The target is a bacterial sulfurtransferase of the TusA family, with this sequence: MKHDYEIDTFGLSCPVPIMKVAEEFKNIPEGSVLKVVASDEGIVEDLKSYCKKTNHEFLSYEISLPEYIVYVKK

The binder is an antibody Fv that starts as: VH: QVQLVQSGAEVKKPGASVKVSCKASGYTFTRALINWMRQAPGQGLEWMGWINPKNGGTTYADKFQGRVTFTLDTSISTAYMELSRLRSDDTAVYYCARPDSGSSTTALGKWGQGTLVTVSS VL: DVVMTQSPLSLPVTLGQPASISCRSSQSLLVSPGFSFLHWYLQKPGQSPQLLIYLGTMQAWGVPDRFSGSGSGTDFTLKISRVEAEDVGVYYCMQSLQLPHTFGQGTKLEIK

The two are predicted to dock like this:
């Protein structure tokens, strides 16, 4: 999937990846697509919950072990 | 699916010890801390401590230090909590639980079914 | 120890009406903007606790949308927009910022 920004949280455990994504969202424009790379399976459900709470959009995810890749839109 | 299955109910006399088991399945046992809580009848939840299955490291709440011991048998993915010198006010349901990750600060997403320990004279 | 104080301790609610439970901590639980190490559990009658809300505001997997968490730092609220019969039980807040981890006293929700 095409994306405008990428953040790498590989090797980090919950809750650090979701906190880093939240901080990155402050620094990118509205409508931007963020690619999130993680090794923590929990990132997928964390981002679904985060997007629901913040009214951002959960677009899709891919699993290419050992990576979990999630696309979200601000 | 992740499961934590605990040993059955126990009845003990004051001064005895009890050992509760918590068998994990559906995940790599070393990936998550095993936390222990208890709940006296009609009362709230109390955190007792945790054990790290990766290295055997333990942390005990001060209230239980000296009376509780957490151990592991990694060959069967099982954690144990042993409480010694039992008193009647140790009567409670004992729970094991794990967070959804290896972090010590995350919420406890999976809980065992609980083990009732009754201490009566 | 961090003291967690819930109110009310007993909460009778009419089916279909909203409910709100407060949790206050004796110390700030804030770890970054929008995230506090404060979690909400429901213990249904005869069951183990189940996670509802984590990090103050994040809905756990499988939890109905009628449950929401709000607040930051020291003051937190769990809301149920429309209470259903299956929501009966005892609600606990828990902090995981400092050892020992501590729970609130519990709020018993009943249908009146």
């Amino acid at each position: 999937m095409k994306h405008d920004y990428e953040i790498d949280t590989f090797g980090l455990s919950c809750p650090v990846p979701i906190m880093k994504v939240a901080e990155e969202f402050k620094n990118i424009p509205e409508g931007s697509v963020l690619k999130v790379v993680a090794s923590d399976e929990g990132i997928v459900e964390d981002l679904k919950s985060y997007c629901k709470k913040t009214n951002h959009e959960f677009l899709s995810y891919e699993i290419s072990l050992p990576e979990y890749i999630v696309y979200v839109k601000k | 699916q992740v499961q934590l299955v605990q040993s059955g109910a126990e009845v003990k006399k004051p001064g005895a010890s009890v050992k509760v088991s918590c068998k994990a399945s559906g995940y790599t046992f070393t990936r998550a801390l095993i936390n222990w809580m208890r709940q006296a009848p009609g009362q709230g939840l109390e955190w007792m401590g945790w054990i790290n299955p990766k290295n055997g490291g333990t942390t005990y709440a001060d209230k239980f230090q000296g009376r509780v011991t957490f151990t592991l048998d990694t060959s069967i993915s099982t954690a144990y909590m042993e409480l010694s010198r039992l008193r009647s006010d140790d009567t409670a349901v004992y729970y094991c639980a794990r967070p959804d990750s290896g972090s010590s600060t995350t919420a406890l997403g999976k809980w065992g079914q609980g083990t009732l320990v009754t201490v009566s004279s | 120890d961090v003291v967690m104080t819930q109110s009310p301790l007993s909460l009778p609610v009419t089916l279909g009406q909203p409910a709100s439970i407060s949790c206050r901590s004796s110390q700030s639980l804030l770890v970054s903007p929008g995230f506090s190490f404060l979690h909400w559990y429901l213990q249904k009658p005869g069951q183990s606790p189940q996670l509802l809300i984590y990090l103050g505001t994040m809905q756990a997997w499988g939890v109905p949308d009628r449950f929401s968490g709000s607040g930051s730092g020291t003051d937190f609220t769990l809301k149920i927009s429309r209470v259903e019969a299956e929501d009966v039980g005892v609600y606990y807040c828990m902090q995981s910022l400092q050892l020992p981890h501590t729970f609130g006293q519990g709020t018993k929700l009943e249908i009146k």

The target's site has a largely hydrophobic patch (Cys14, Pro15, Ile18, Met19, Ala22 and Tyr50) beside a polar stretch (Glu41, Glu45, Asp46, Ser49, Lys52 and Lys53). Antibody residues are labelled heavy or light, and residues without a chain label belong to the target. Numbering is sequential along each chain. Every structure and binding outcome here is computed rather than measured. Each mutant is compared with the parent sequence, the best design up to that point.

Problem: Describe the predicted binding consequence of mutating light threonine 57 to aspartate and light glutamine 59 to methionine.

Solution: Decline. In the parent's CDR-L2, light Thr57 rests against Lys53, while light Gln59 hydrogen-bonds to Lys52 and, through its backbone, Ser49. Methionine cannot replace the amide's bonding, but the mutant has no reliable placement, so the cause is uncertain.

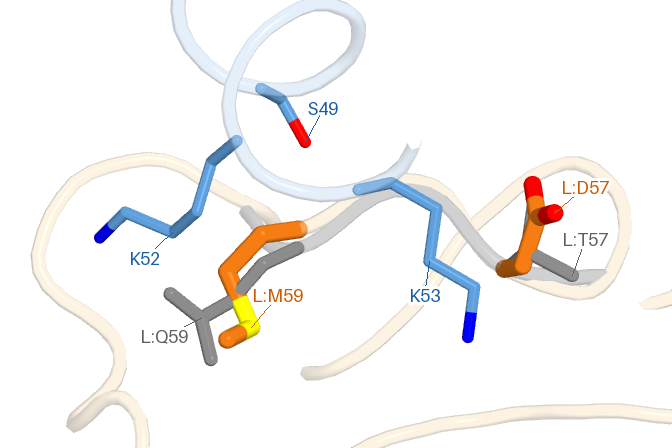
Light Asp57 and Met59 are overlaid on the parent's pose near Ser49, Lys52 and Lys53, with old side chains gray, new ones orange and target residues blue. Dashes in these pictures mark polar contacts in a single prediction; only those that persist from model to model count as bonds in the text.

Problem: Does mutating light phenylalanine 37 to tyrosine improve predicted binding?

Solution: No, it makes it worse. Light Phe37, in CDR-L1, lies against Pro15. An added hydroxyl may suit this nonpolar contact poorly, though the mutant's modelled position is too uncertain to tell.

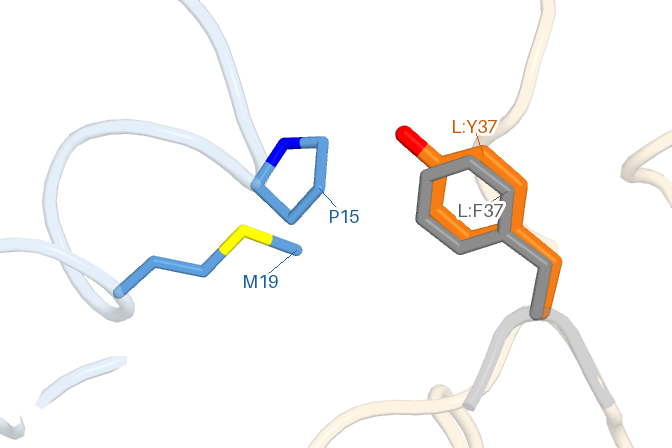
Light phenylalanine 37 to tyrosine is shown with Pro15 and Met19.

Problem: Would a mutant with heavy asparagine 55 to aspartate and light serine 32 to glutamate be preferred over the parent sequence?

Solution: No, the parent is predicted to bind better. Heavy Asn55, in CDR-H2, has no stable contact, and light Ser32, in CDR-L1, touches Met19. Without a dependable model of the mutant complex, neither mutation can be singled out.

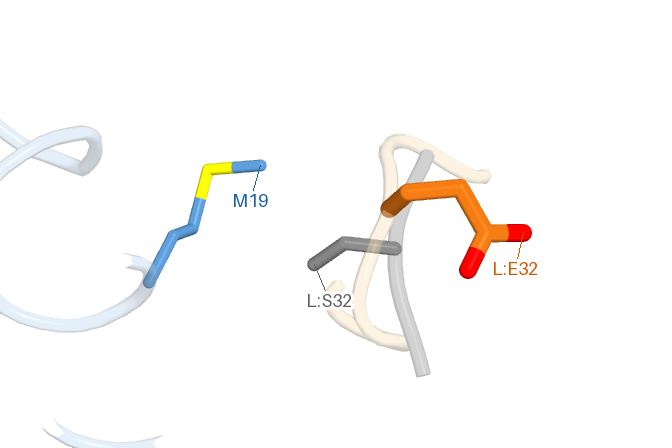
Light serine 32 to glutamate is shown with Met19.

Problem: What is the predicted effect of heavy serine 103 to threonine with light tyrosine 54 to isoleucine?

Solution: Decline. Heavy Ser103, in CDR-H3, hydrogen-bonds to the Cys14 backbone, and light Tyr54, in the framework, to Asp46. Isoleucine cannot make the latter bond, a plausible cost, although the mutant cannot be placed with confidence.

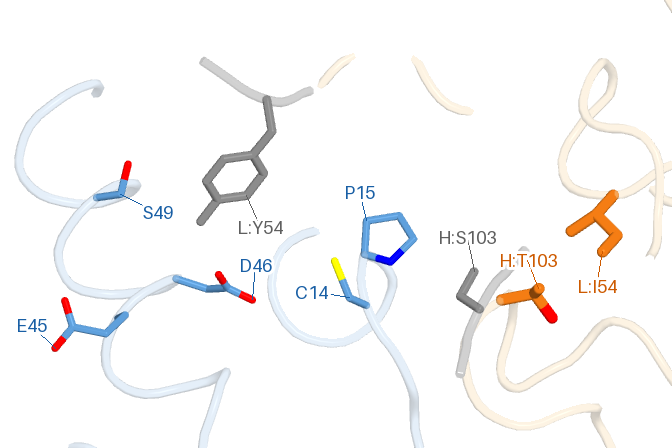
The mutations to heavy Thr103 and light Ile54 appear with Cys14, Pro15, Glu45, Asp46 and Ser49.

Problem: Do light threonine 57 to phenylalanine and light glutamine 59 to threonine improve predicted binding?

Solution: Yes, and both join the parent sequence. Light Phe57 keeps the Lys53 contact and also reaches Tyr50, probably burying more nonpolar surface. Light Thr59 retains the backbone bond to Ser49 and hydrogen-bonds to Lys53 in place of Lys52. Heavy Arg31 also gains a salt bridge to Glu41. The two mutations' contributions cannot be separated here.

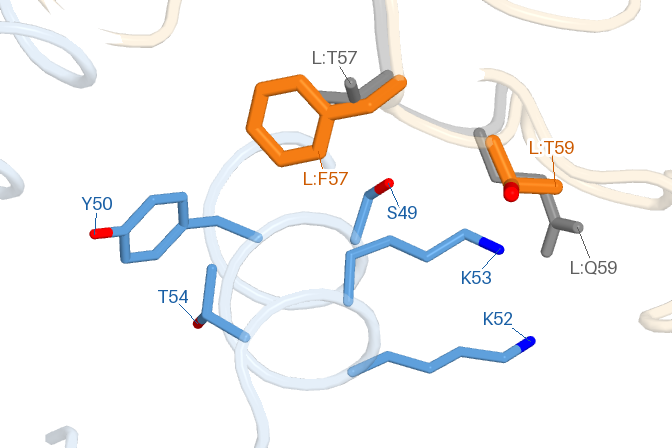
The mutations to light Phe57 and Thr59 appear with Ser49, Tyr50, Lys52, Lys53 and Thr54.

Problem: Would heavy aspartate 100 to arginine with light serine 32 to aspartate be preferred over the parent sequence?

Solution: Yes, this mutant is predicted to bind better and becomes the parent. Heavy Asp100, in CDR-H3, has no stable partner, whereas arginine forms a salt bridge with Asp46, suggesting that positive charge suits this acidic stretch. Light Asp32 only grazes Met19, but light Pro33 now meets Met19 and Ala22. The heavy Arg31 bridge is lost.

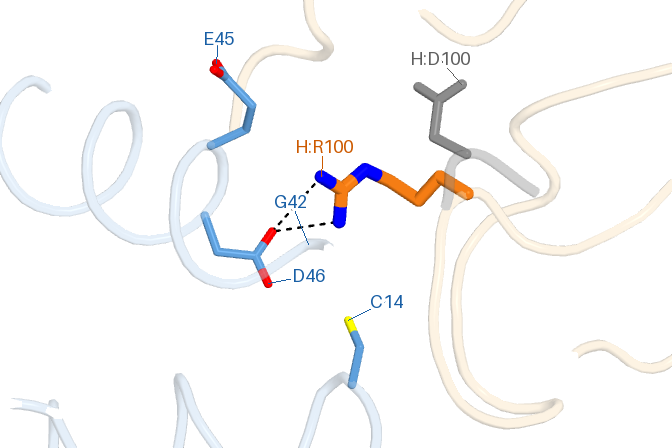
Heavy aspartate 100 to arginine is shown with Cys14, Gly42, Glu45 and Asp46.

Problem: Describe the predicted consequence of light methionine 58 to leucine.

Solution: Improvement. This CDR-L2 residue keeps its contacts with Ser49 and Tyr50 and gives up Asp46. The shorter, less flexible leucine may fit more neatly, and it is carried forward.

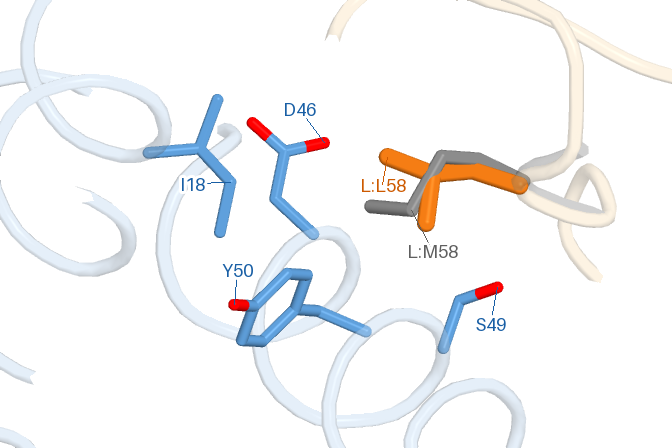
Light methionine 58 to leucine is shown with Ile18, Asp46, Ser49 and Tyr50.

Problem: Do light aspartate 32 to serine and light threonine 59 to glutamine improve predicted binding?

Solution: No, they make it worse. Either residue at light 32 only brushes Met19, and light Gln59 keeps the backbone bond to Ser49 while leaning on Lys53. Heavy Ser101 gains contact with Cys14, but light Pro33 loses Met19, Ala22 and Glu23, which may be the greater cost.

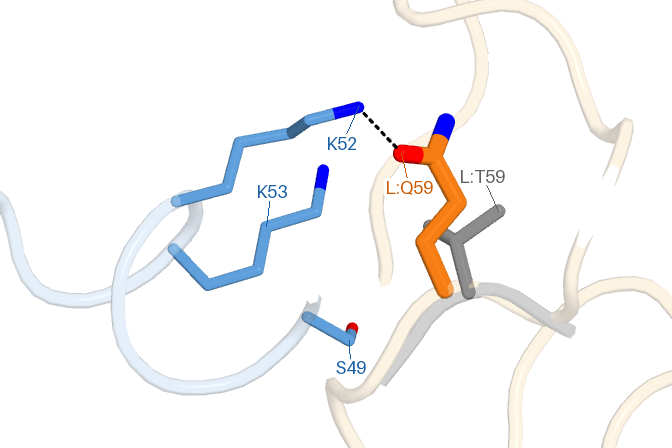
Light threonine 59 to glutamine is shown with Ser49, Lys52 and Lys53.

Problem: Would heavy serine 101 to histidine with light valine 31 to asparagine be preferred over the parent sequence?

Solution: No, the parent is predicted to bind far better. Heavy Ser101, in CDR-H3, skims Cys14, Asp40 and Gly42, while histidine skims only Gly42. Light Val31, in CDR-L1, sits against Met19, which the polar asparagine scarcely reaches, and light Pro33 loses Glu23. Poorer hydrophobic packing may contribute.

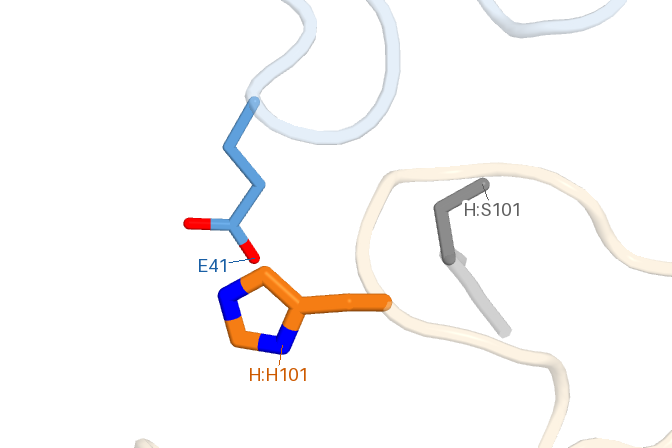
Heavy serine 101 to histidine is shown with Glu41, the parent overlaid on the mutant's pose.

Problem: What is the predicted effect of heavy serine 103 to glycine with light phenylalanine 37 to leucine?

Solution: Improvement. Both mutations are kept, yet the contacts do not explain the gain. Heavy Gly103 gives up the Cys14 hydrogen bond and just brushes Ser13. Light Leu37 grazes Pro15, where phenylalanine presses on both Pro15 and Met19. Light Asp32 settles against Met19 as light Pro33 loses its contacts.

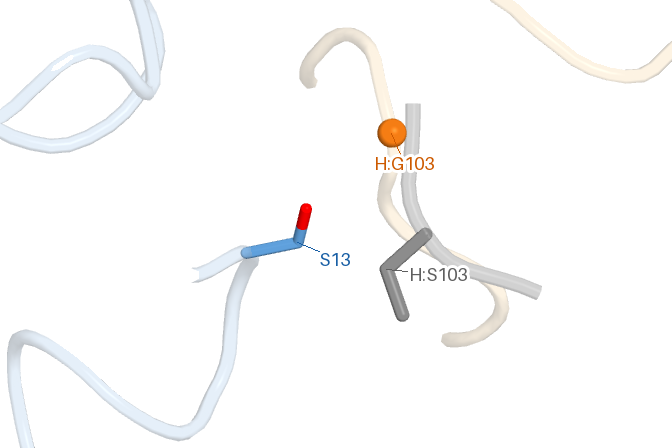
Heavy serine 103 to glycine is shown with Ser13, the parent overlaid on the mutant's pose.

Problem: Do heavy serine 101 to threonine and light leucine 55 to tryptophan improve predicted binding?

Solution: No, they make it far worse. Heavy Thr101, like serine, makes only glancing contacts. Light Leu55, in CDR-L2, touches Pro15, while tryptophan also reaches Cys14, Ile18 and Asp46. More contact need not mean a better fit, and the large ring may crowd this spot.

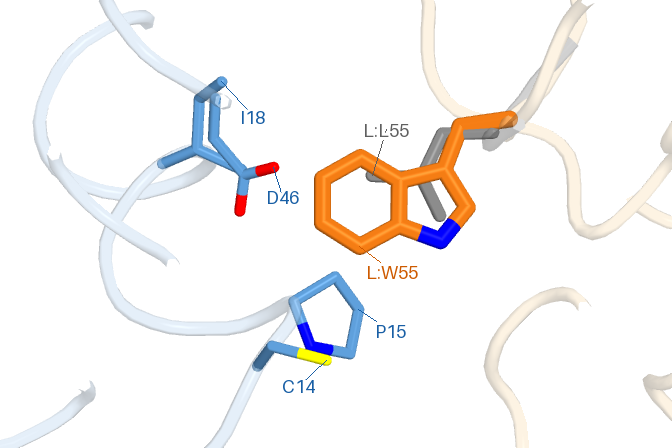
Light leucine 55 to tryptophan is shown with Cys14, Pro15, Ile18 and Asp46.

Problem: Would heavy serine 104 to proline with light leucine 58 to tyrosine be preferred over the parent sequence?

Solution: No, the parent is expected to bind much better. Light Tyr58 adds Ile18 to its Ser49 and Tyr50 contacts, but light Phe35 and light Phe57 both lose Tyr50, suggesting disrupted packing despite new hydrogen bonds elsewhere. Neither residue at heavy 104 holds the target, though proline could reshape CDR-H3.

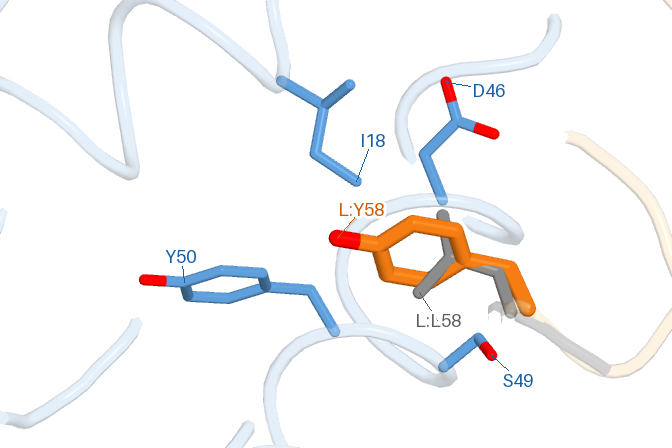
Light leucine 58 to tyrosine is shown with Ile18, Asp46, Ser49 and Tyr50.

Problem: Describe the predicted consequence of heavy arginine 100 to tyrosine with light tyrosine 54 to glutamate.

Solution: Decline. In the parent, heavy Arg100 pairs with Glu45 and Asp46, and light Tyr54 hydrogen-bonds to Asp46. The mutant sits differently, with heavy Tyr100 lacking a steady partner and light Glu54 bridging to Lys20. The shift toward negative charge probably suits the acidic stretch poorly.

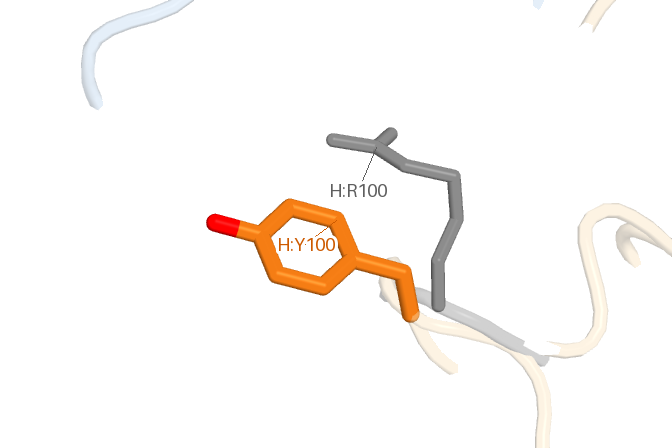
Heavy arginine 100 to tyrosine is shown with the parent overlaid on the mutant's pose and no target residue near enough to draw.

Problem: Do heavy arginine 98 to leucine and light leucine 55 to tyrosine improve predicted binding?

Solution: No, they make it far worse. Replacing heavy Arg98, in CDR-H3, removes a salt bridge to Glu41 and supplies no stable contact. Light Tyr55 spreads beyond Pro15 to Cys14 and Ile18, and light Asp32 ends up near the like-charged Glu23. Both charge and bulk may contribute.

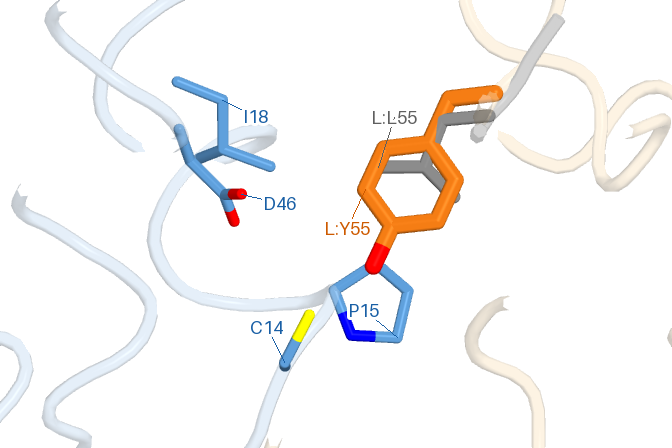
Light leucine 55 to tyrosine is shown with Cys14, Pro15, Ile18 and Asp46.

Problem: Would light tyrosine 54 to alanine with light threonine 59 to glutamine be preferred over the parent sequence?

Solution: No, the parent is predicted to bind far better. Light Ala54 loses both the packing and the hydrogen bond with Asp46. Light Gln59 keeps the Lys53 contact and the backbone bond to Ser49, but lacks threonine's additional bond to that serine. New contacts from light Leu37, light Leu58 and light Trp61 apparently fail to compensate.

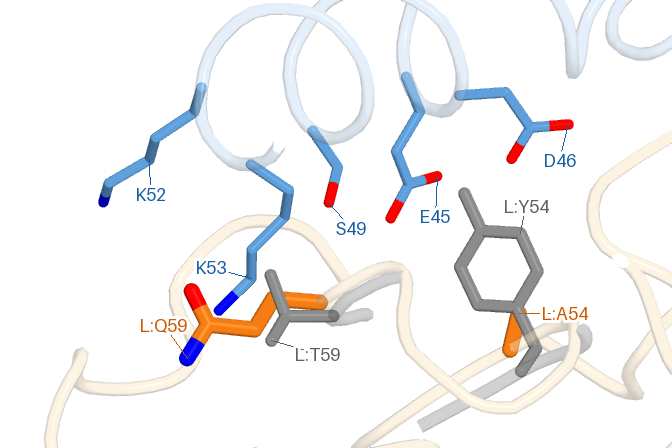
The mutations to light Ala54 and Gln59 appear with Glu45, Asp46, Ser49, Lys52 and Lys53.

The best design overall, predicted to bind far better than the start, carries the mutations to heavy Arg100 and Gly103 and to light Asp32, Leu37, Phe57, Leu58 and Thr59: VH: QVQLVQSGAEVKKPGASVKVSCKASGYTFTRALINWMRQAPGQGLEWMGWINPKNGGTTYADKFQGRVTFTLDTSISTAYMELSRLRSDDTAVYYCARPRSGGSTTALGKWGQGTLVTVSS VL: DVVMTQSPLSLPVTLGQPASISCRSSQSLLVDPGFSLLHWYLQKPGQSPQLLIYLGFLTAWGVPDRFSGSGSGTDFTLKISRVEAEDVGVYYCMQSLQLPHTFGQGTKLEIK

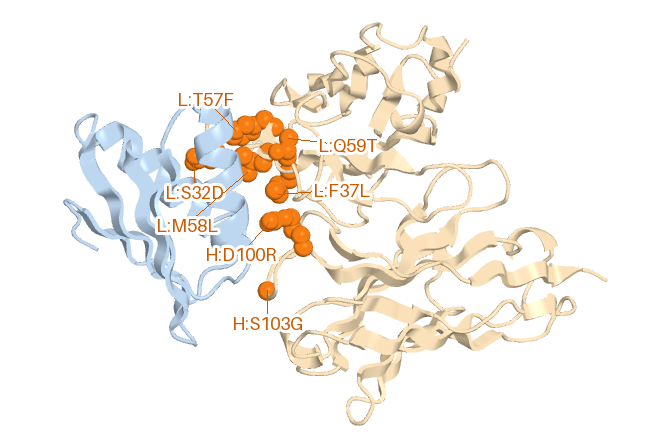
The final complex shows the target in pale blue, the binder in pale orange and side chains that differ from the start as orange spheres.

The predictions favor a binder that matches the target's charges: arginines at heavy 98 and 100 facing Glu41, Glu45 and Asp46, and light Asp65 facing Lys52. They also favor hydroxyl-bearing side chains, tyrosine at light 54 for Asp46 and threonine at light 59 for Ser49.

For nonpolar packing, they favor phenylalanine at light 35 across Ile18, Met19, Ala22 and Tyr50, and at light 57 against Tyr50 and Lys53. Leucine suits light 55, on Pro15, and light 58, on Ser49 and Tyr50, while light Asp32 rests against Met19.

They argue against bulky aromatics at light 55 or 58, tyrosine at light 37, and removing those arginines or light Tyr54, although most of these cautions come from paired mutations.